# Substitutions in an antibody Fv against a DUF1508 protein

The binder covers a patch of strands, loops and a short stretch of helix on a bacterial DUF1508 domain-containing protein.

Target sequence: MGKFIIKATKTGFTFSLKAGNGEVIATGGEVYNTLANAKNGIASVAKNAPVANLEDQTIEGFQTETNPKFEIYKDKSGEFRFRLKARNGEIIAASEGYVKKDSCKKGIASVRKNAVDAPVIEPEPEK

Starting Fv: VH: QVQLVQSGAEVKKPGASVKVSCKAFGYSITDSNMHWVRQAPGQGLEWVGWIDPDDGSTNYAQKFQGRVTMTRDTSISTAYMELSRLRSDDTAVYYCARQGEFHAELGIWGQGTMVTVSS VL: DIQMTQSPSSVSASVGDRVTIACRASESIDEFLNWYQQRPGKAPQLLIYAILRLASGVPSRFSGSGSGTDFTLTINSLQPEDFATYYCQQGDSEPFTFGGGTKLEIK

In silico complex, binder last:
């Protein structure tokens, strides 16, 4: 079962989605100003990931899909990455690099599955 | 300069318990899962389990279920593994190891703690 | 549980030789294949992760290859410091099983 982890940073809040094996399979699209905004980002991922289209930009001549969508692309190192866009085109989740495209696609499937009803672990409050 | 430093060697009798500590330097223990791996003398590596320091959740190999407890104290960046009802075939070096955030590689290992179980 | 089978269990080789070590998973582990080097009396050290990525400070004479279930560690131009036991490990699912190890000895 997946879980979202929110962490406080020097500049705000970030979140990550962990799969059952402890691996981070996605991180939030930005550093959020408030804990509430980070929670809204998580809710957006949970809502969009199960239904988002898939646009594989690594295929020559690929067709543009409508948002919400996952986009697969190659980074500067030639590794495969995905990002999830909400209906307004905002990037709400992103991955690290994968050596194989099939692994990147499995990462997307993992996000679709693990984001739904995932518990949210908040940072410990300051004392 | 990331480092994991484990507690010293232990000699125990069958039926006792042992608690091994693993203190992290140079990073927050809450950044990634901490694994425990053991190695009996002359043998290969055996995965014992992991703890997620973010929420304290754990996963143990089936053969250790009911005998192992992994905990952490984030205020002192320390993970613990306790193994109860020791028997002679628990004699091994016990390692802690830090999981990579995005891949399940064990990139940083403690020096190991020898636990000897003998009557 | 995913079984990890290494072969050979030991290998004798000379400095300068090319050595290959095989690792097979009982089911697909995608790219979650790691290699560790353990020198006598020392903790294991990460050598290679994600099949082919060298850990920091690992010399380029080490390389990894494979996919799915079949993986290989290659050492080109064996050096005296490469005497060690090598372990593969899958990081796909719990329990995160290791191969039985391959001991590399000098002739």
């Amino acid at each position: 079962m997946g879980k979202f982890i929110i962490k406080a940073t020097k500049t705000g809040f970030t979140f990550s989605l962990k799969a059952g094996n402890g691996e981070v399979i996605a991180t939030g699209g930005e550093v959020y100003n408030t804990l509430a905004n980070a929670k809204n980002g998580i809710a957006s991922v949970a809502k969009n990931a199960p239904v988002a289209n898939l646009e594989d930009q690594t295929i020559e001549g690929f067709q543009t899909e409508t948002n919400p969508k996952f986009e697969i692309y190659k980074d500067k190192s030639g590794e495969f990455r995905f990002r999830l866009k909400a209906r307004n085109g905002e990037i709400i989740a992103a991955s690290e690099g994968y050596v194989k495209k099939d692994s990147c696609k499995k990462g997307i499937a993992s996000v679709r599955k693990n984001a739904v009803d995932a518990p949210v672990i908040e940072p410990e409050p300051e004392k | 300069q990331v480092q994991l430093v484990q507690s010293g060697a232990e000699v125990k009798k069958p039926g006792a318990s042992v608690k091994v500590s693993c203190k992290a330097f140079g990073y927050s223990i809450t950044d990634s899962n901490m694994h425990w791996v053991r190695q009996a003398p002359g043998q290969g590596l055996e995965w014992v389990g992991w703890i997620d320091p973010d929420d304290g959740s754990t996963n143990y190999a089936q053969k250790f279920q009911g005998r192992v407890t992994m905990t952490r104290d984030t205020s002192i960046s320390t993970a613990y593994m306790e193994l109860s009802r020791l028997r002679s075939d628990d004699t091994a070096v016990y390692y802690c190891a830090r999981q990579g955030e995005f891949h399940a590689e064990l990139g940083i290992w403690g020096q190991g703690t020898m636990v000897t179980v003998s009557s | 549980d995913i079984q990890m089978t290494q072969s050979p269990s030991s290998v004798s080789a000379s400095v300068g030789d090319r050595v290959t070590i095989a690792c097979r998973a009982s089911e697909s582990i995608d790219e979650f294949l790691n290699w560790y080097q353990q020198r006598p009396g020392k903790a294991p050290q990460l050598l290679i992760y994600a099949i082919l990525r060298l850990a920091s400070g690992v010399p380029s004479r080490f390389s990894g290859s494979g996919s799915g279930t079949d993986f290989t560690l290659t050492i080109n131009s064996l050096q005296p410091e490469d005497f060690a036991t090598y372990y593969c490990q899958q990081g796909d699912s719990e329990p995160f099983t290791f191969g039985g190890g391959t001991k590399l000895e000098i002739k």

The target's strands contribute K3, I5, K7, K18, T27 and E79, its loops include G20 to V24, E96 to K100 and I121, and the helical part supplies S103 and K106. Binder residues are marked VH or VL and numbered sequentially along each chain; unmarked residues belong to the target. All structures and effects are computed predictions, with no experiment to confirm them.

## VH D52->N

The starting design has no reliable placement on the target. What happens when VH D52 becomes a neutral asparagine?

Result: A predicted loss. The mutant cannot be placed reliably either, so contacts offer no explanation, and the starting design stays.

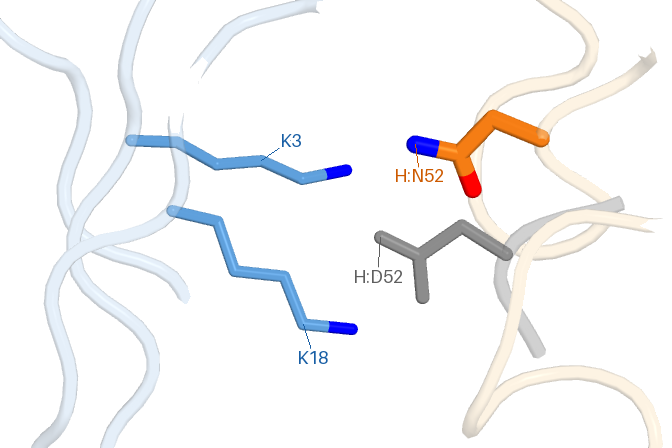
VH D52->N near target K3 and K18, with the old side chain gray, the new one orange and target residues blue. Each close-up shows one of several predicted models, with close polar atoms joined by dashes; the text goes by what most predictions agree on, which may be fewer bonds.

## VL A50->R

What does a long, positive arginine do in place of VL A50 in CDR-L2?

Result: It brings a predicted gain and is carried forward. The Fv now takes a defined position, with VL R50 forming a salt bridge to E96 and a hydrogen bond to the G97 backbone. Alanine's side chain can make neither, so arginine plausibly supplies an anchor.

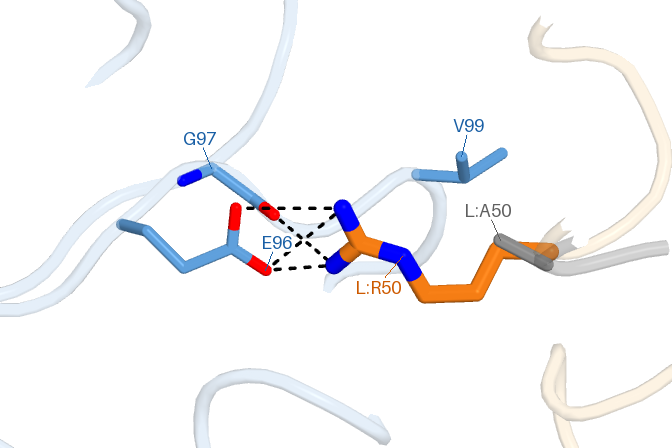
VL A50->R beside target E96, G97 and V99.

## VL D92->F

How does the design respond to phenylalanine in place of VL D92 in CDR-L3?

Result: With a large predicted loss, so the aspartate stays. It had no consistent target contact, yet the mutant no longer settles into a reliable position. The contacts do not explain why.

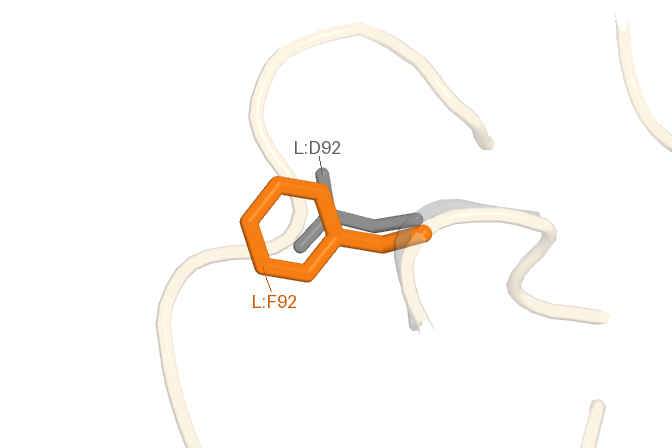
VL D92->F, with no target residue close enough to be drawn.

## VH D54->N and VL P95->V

What follows when VH D54 becomes asparagine and VL P95 becomes valine?

Result: A predicted gain, and both substitutions join the best design so far. VH D54 formed a salt bridge with K18, whereas VH N54 rests against I5. Neither residue at VL 95 makes a steady target contact.

Elsewhere, VH D55 now meets I121, and VH Q99 lies against G22 and hydrogen-bonds to the N21 backbone. VH W50 leaves N21, and VL E31 lets go of Y98 and V99. This mutant alone cannot divide the credit between its substitutions.

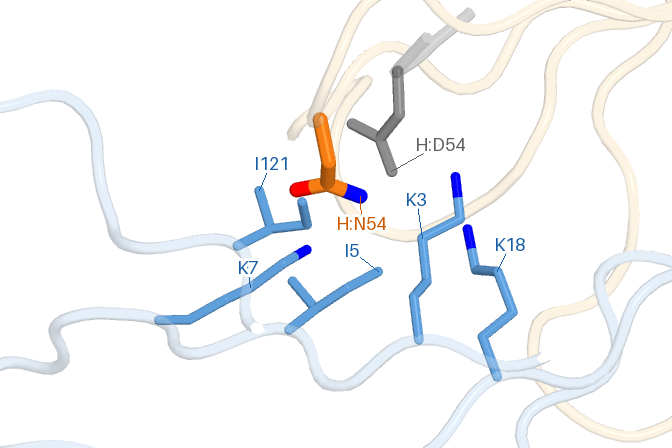
VH D54->N among target K3, I5, K7, K18 and I121.

## VH N33->W and VH D55->G

What comes of enlarging VH N33 to tryptophan while reducing VH D55 to glycine?

Result: The pair gives a large predicted loss and is dropped. VH N33 hydrogen-bonded to K18, while VH D55 paired with K3 and touched I121; the mutant has no dependable placement. Tryptophan may crowd the site and glycine removes a charge, but their effects cannot be separated.

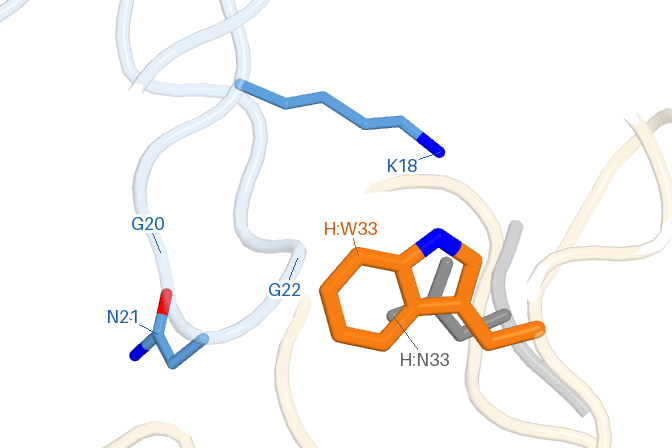
VH N33->W near target K18, G20, N21 and G22.

## VH N54->D

With VL V95 in place, what does returning VH 54 to aspartate do?

Result: It causes a predicted loss, so VH N54 stays. The aspartate keeps the I5 contact and adds salt bridges to K7 and K18, while VH H103 loses its hydrogen bond to E96. This reversal isolates VH 54 and favors asparagine there. Extra salt bridges need not help: shedding water from another carboxylate, close to VH D52 and VH D55, may cost more than they return.

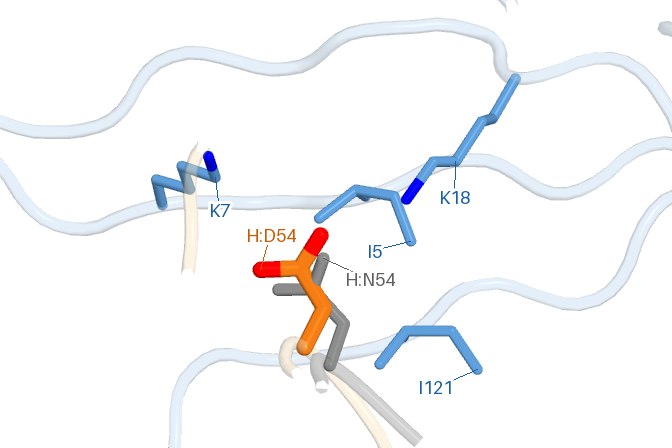
VH N54->D with target I5, K7, K18 and I121.

## VH D52->G

How much changes when glycine removes the side chain of VH D52?

Result: The predicted loss is large, and the aspartate is retained. It formed salt bridges with K3 and K18, and without it the Fv cannot be placed reliably. A carboxylate between these lysines probably holds CDR-H2 against the strands, which also fits the earlier loss with asparagine.

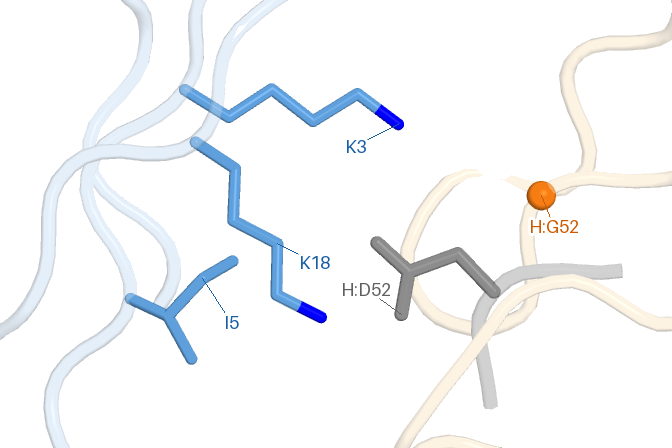
VH D52->G near target K3, I5 and K18.

## VH D55->M

VH D55 touches both a lysine and an isoleucine. How does hydrophobic methionine fare there?

Result: A large predicted loss rules it out. Methionine lies against P119 and I121 but gives up the K3 salt bridge. VH N33 and VH D52 also lose their bonds to K18, and VH T30 loses its backbone bond to K7. New contacts, from VH N54 to I121 and from VH E101 to K7 and K18, do not compensate. The charge at VH 55 appears to keep the surrounding polar network aligned.

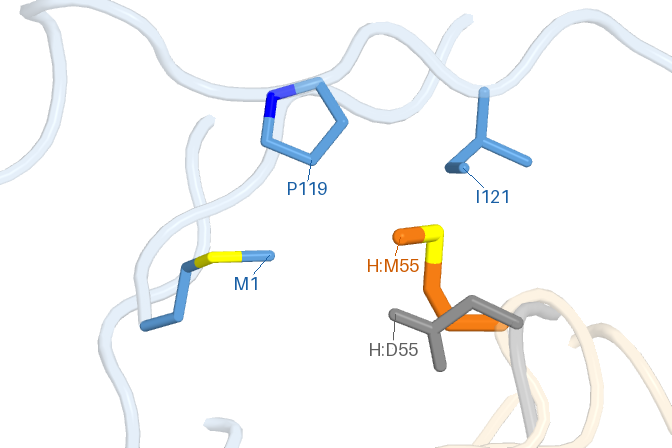
VH D55->M near target M1, P119 and I121, with the old binder laid onto the new pose.

## VH D31->T and VL F32->Y

What is the effect of threonine at VH 31 together with tyrosine at VL 32?

Result: Essentially no predicted change, and neither is kept. The salt bridge from VH D31 to K7 gives way to a glancing contact. Tyrosine sits against E23 as phenylalanine did and adds a hydrogen bond to it, while VH H103 loses its bond to E96. The effects may cancel, or each may be small.

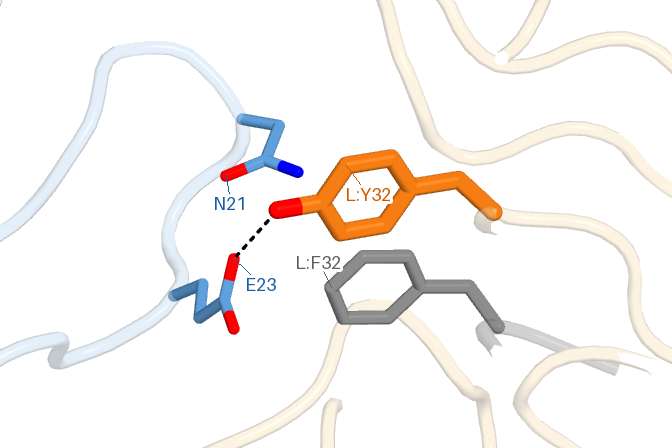
VL F32->Y beside target N21 and E23.

## VH E101->W

What happens when bulky tryptophan replaces VH E101 in CDR-H3?

Result: The prediction stays about level, and glutamate remains. Both residues touch V24 and form a backbone-to-backbone hydrogen bond with it, although the mutant loses the bond from VH H103 to E96. Reliance on the main chain may explain why such different side chains are tolerated.

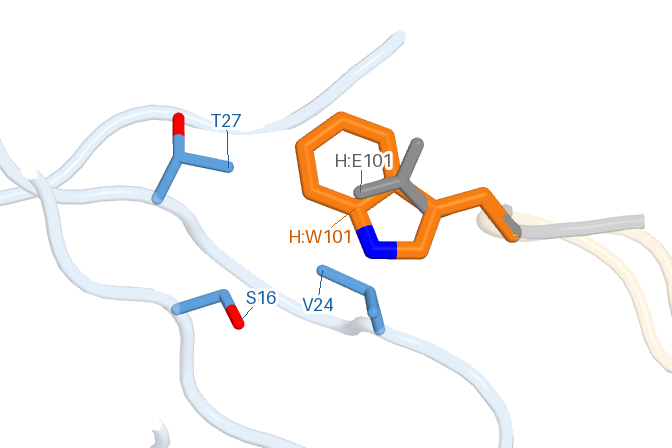
VH E101->W near target S16, V24 and T27.

## VH N54->M and VL R53->L

How do methionine at VH 54 and leucine at VL 53 perform together?

Result: Neither a predicted gain nor a loss emerges, so the best design so far stands. Methionine preserves the I5 contact. Leucine trades arginine's salt bridge to E79 and hydrogen bond to the G97 backbone for contact with V99. Nonpolar packing may offset the lost bonds, though neither substitution is tested alone.

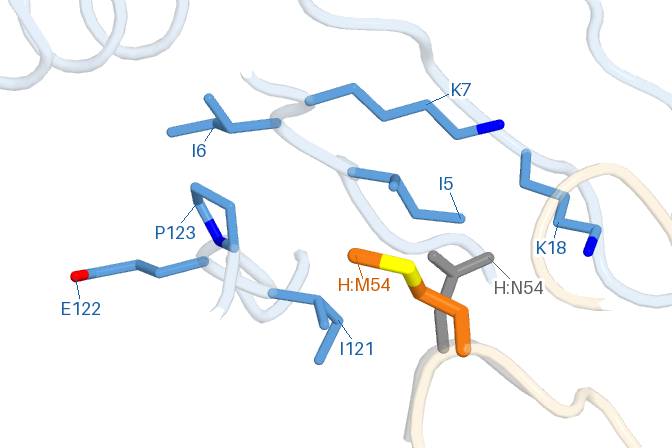
VH N54->M with target residues including I5, K7, K18 and I121.

## VL E31->V

What does a short, branched valine do in place of VL E31 in CDR-L1?

Result: Valine produces a predicted loss and is set aside. Glutamate lay against S103 and hydrogen-bonded to it, whereas valine only grazes it. VH E101 also loses its packing against V24. Reaching the helix seems to call for a longer, polar side chain.

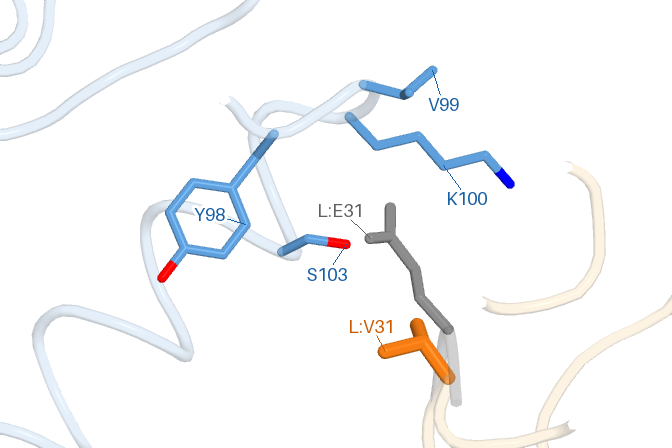
VL E31->V near target Y98, V99, K100 and S103.

## VL D92->F in a different background

How does VL D92->F fare now that VH N54 and VL V95 are present?

Result: This time it yields a predicted gain and is kept. Aspartate only brushed N21, while VL F92 hydrogen-bonds to it through its own backbone; the bond from VH H103 to E96 is lost. The ring may act indirectly, through the shape of the loop. Since the same substitution gave a large predicted loss earlier, its value evidently depends on the rest of the design.

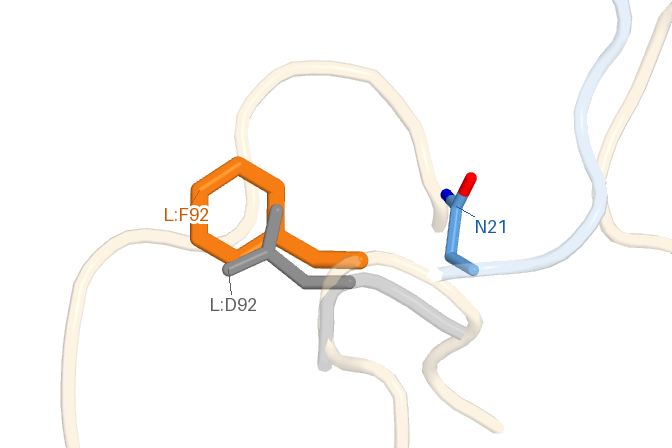
VL D92->F beside target N21.

## VH F102->I

What changes when isoleucine replaces the aromatic VH F102?

Result: The predicted outcome is about the same, and phenylalanine stays. Isoleucine keeps the contacts with V24 and E96 but not T27, and the backbone hydrogen bond to V24 shifts from VH 101 to VH 102. Either hydrophobic side chain seems able to cover this patch.

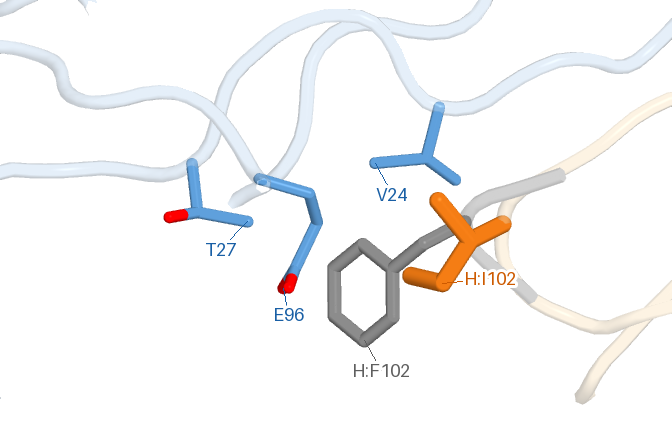
VH F102->I with target V24, T27 and E96.

## VH D55->N and VL F96->D

What follows from neutralizing VH D55 to asparagine while turning VL F96 into aspartate?

Result: A large predicted loss, and both are discarded. VH D55 engaged K3 and I121, VL F96 made only faint contact with N21, and the mutant has no reliable placement. Losing the K3 salt bridge would fit the other VH 55 mutants, but a new charge where VL usually meets VH could also be responsible.

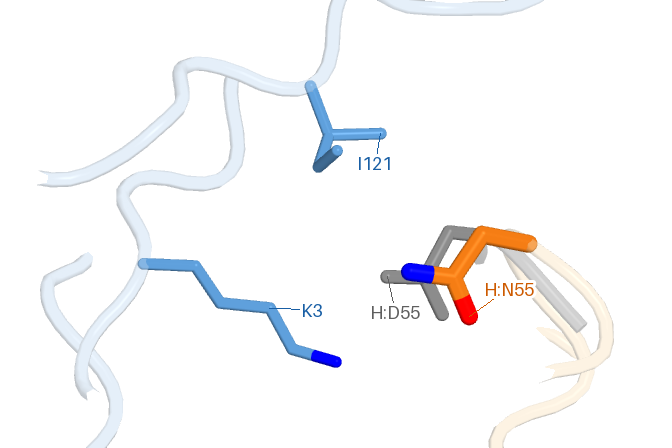
VH D55->N near target K3 and I121.

## The final design

The overall best carries VH D54->N, VL A50->R, VL D92->F and VL P95->V. It shows a large predicted gain over the start, with moderate confidence in the modelled interface.

Final Fv: VH: QVQLVQSGAEVKKPGASVKVSCKAFGYSITDSNMHWVRQAPGQGLEWVGWIDPNDGSTNYAQKFQGRVTMTRDTSISTAYMELSRLRSDDTAVYYCARQGEFHAELGIWGQGTMVTVSS VL: DIQMTQSPSSVSASVGDRVTIACRASESIDEFLNWYQQRPGKAPQLLIYRILRLASGVPSRFSGSGSGTDFTLTINSLQPEDFATYYCQQGFSEVFTFGGGTKLEIK

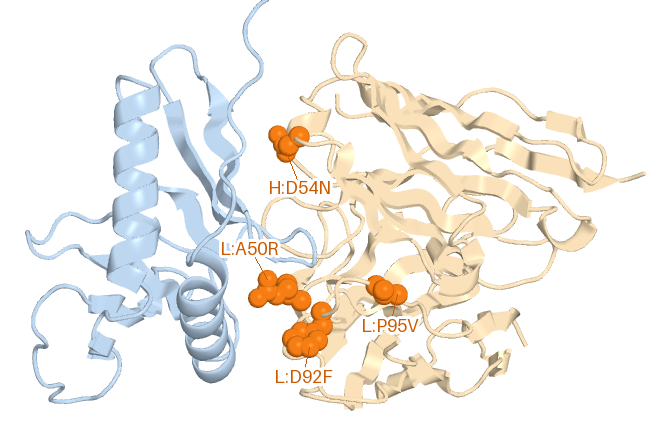
The final complex, with the target pale blue, the binder pale orange and side chains that differ from the start as orange spheres.

## What this target wants from a binder

The predictions favor aspartates at VH 52, facing K3 and K18, and at VH 55, facing K3, with VH N33 bonding to K18 nearby. At VH 54, against I5, they prefer a neutral side chain.

In VL, they favor arginine at 50, which pairs with E96 when introduced and with E23 in the final model, and a long polar residue at 31 for S103. Phenylalanine at VL 92 helps only in the later background. The loop from G20 to V24 is held largely through backbone hydrogen bonds, with latitude at VH 101 and either hydrophobic residue tried at VH 102.

The predictions argue against removing the charge at VH 52 or VH 55, adding an acid at VH 54 merely to collect salt bridges, or shortening VL 31 to valine.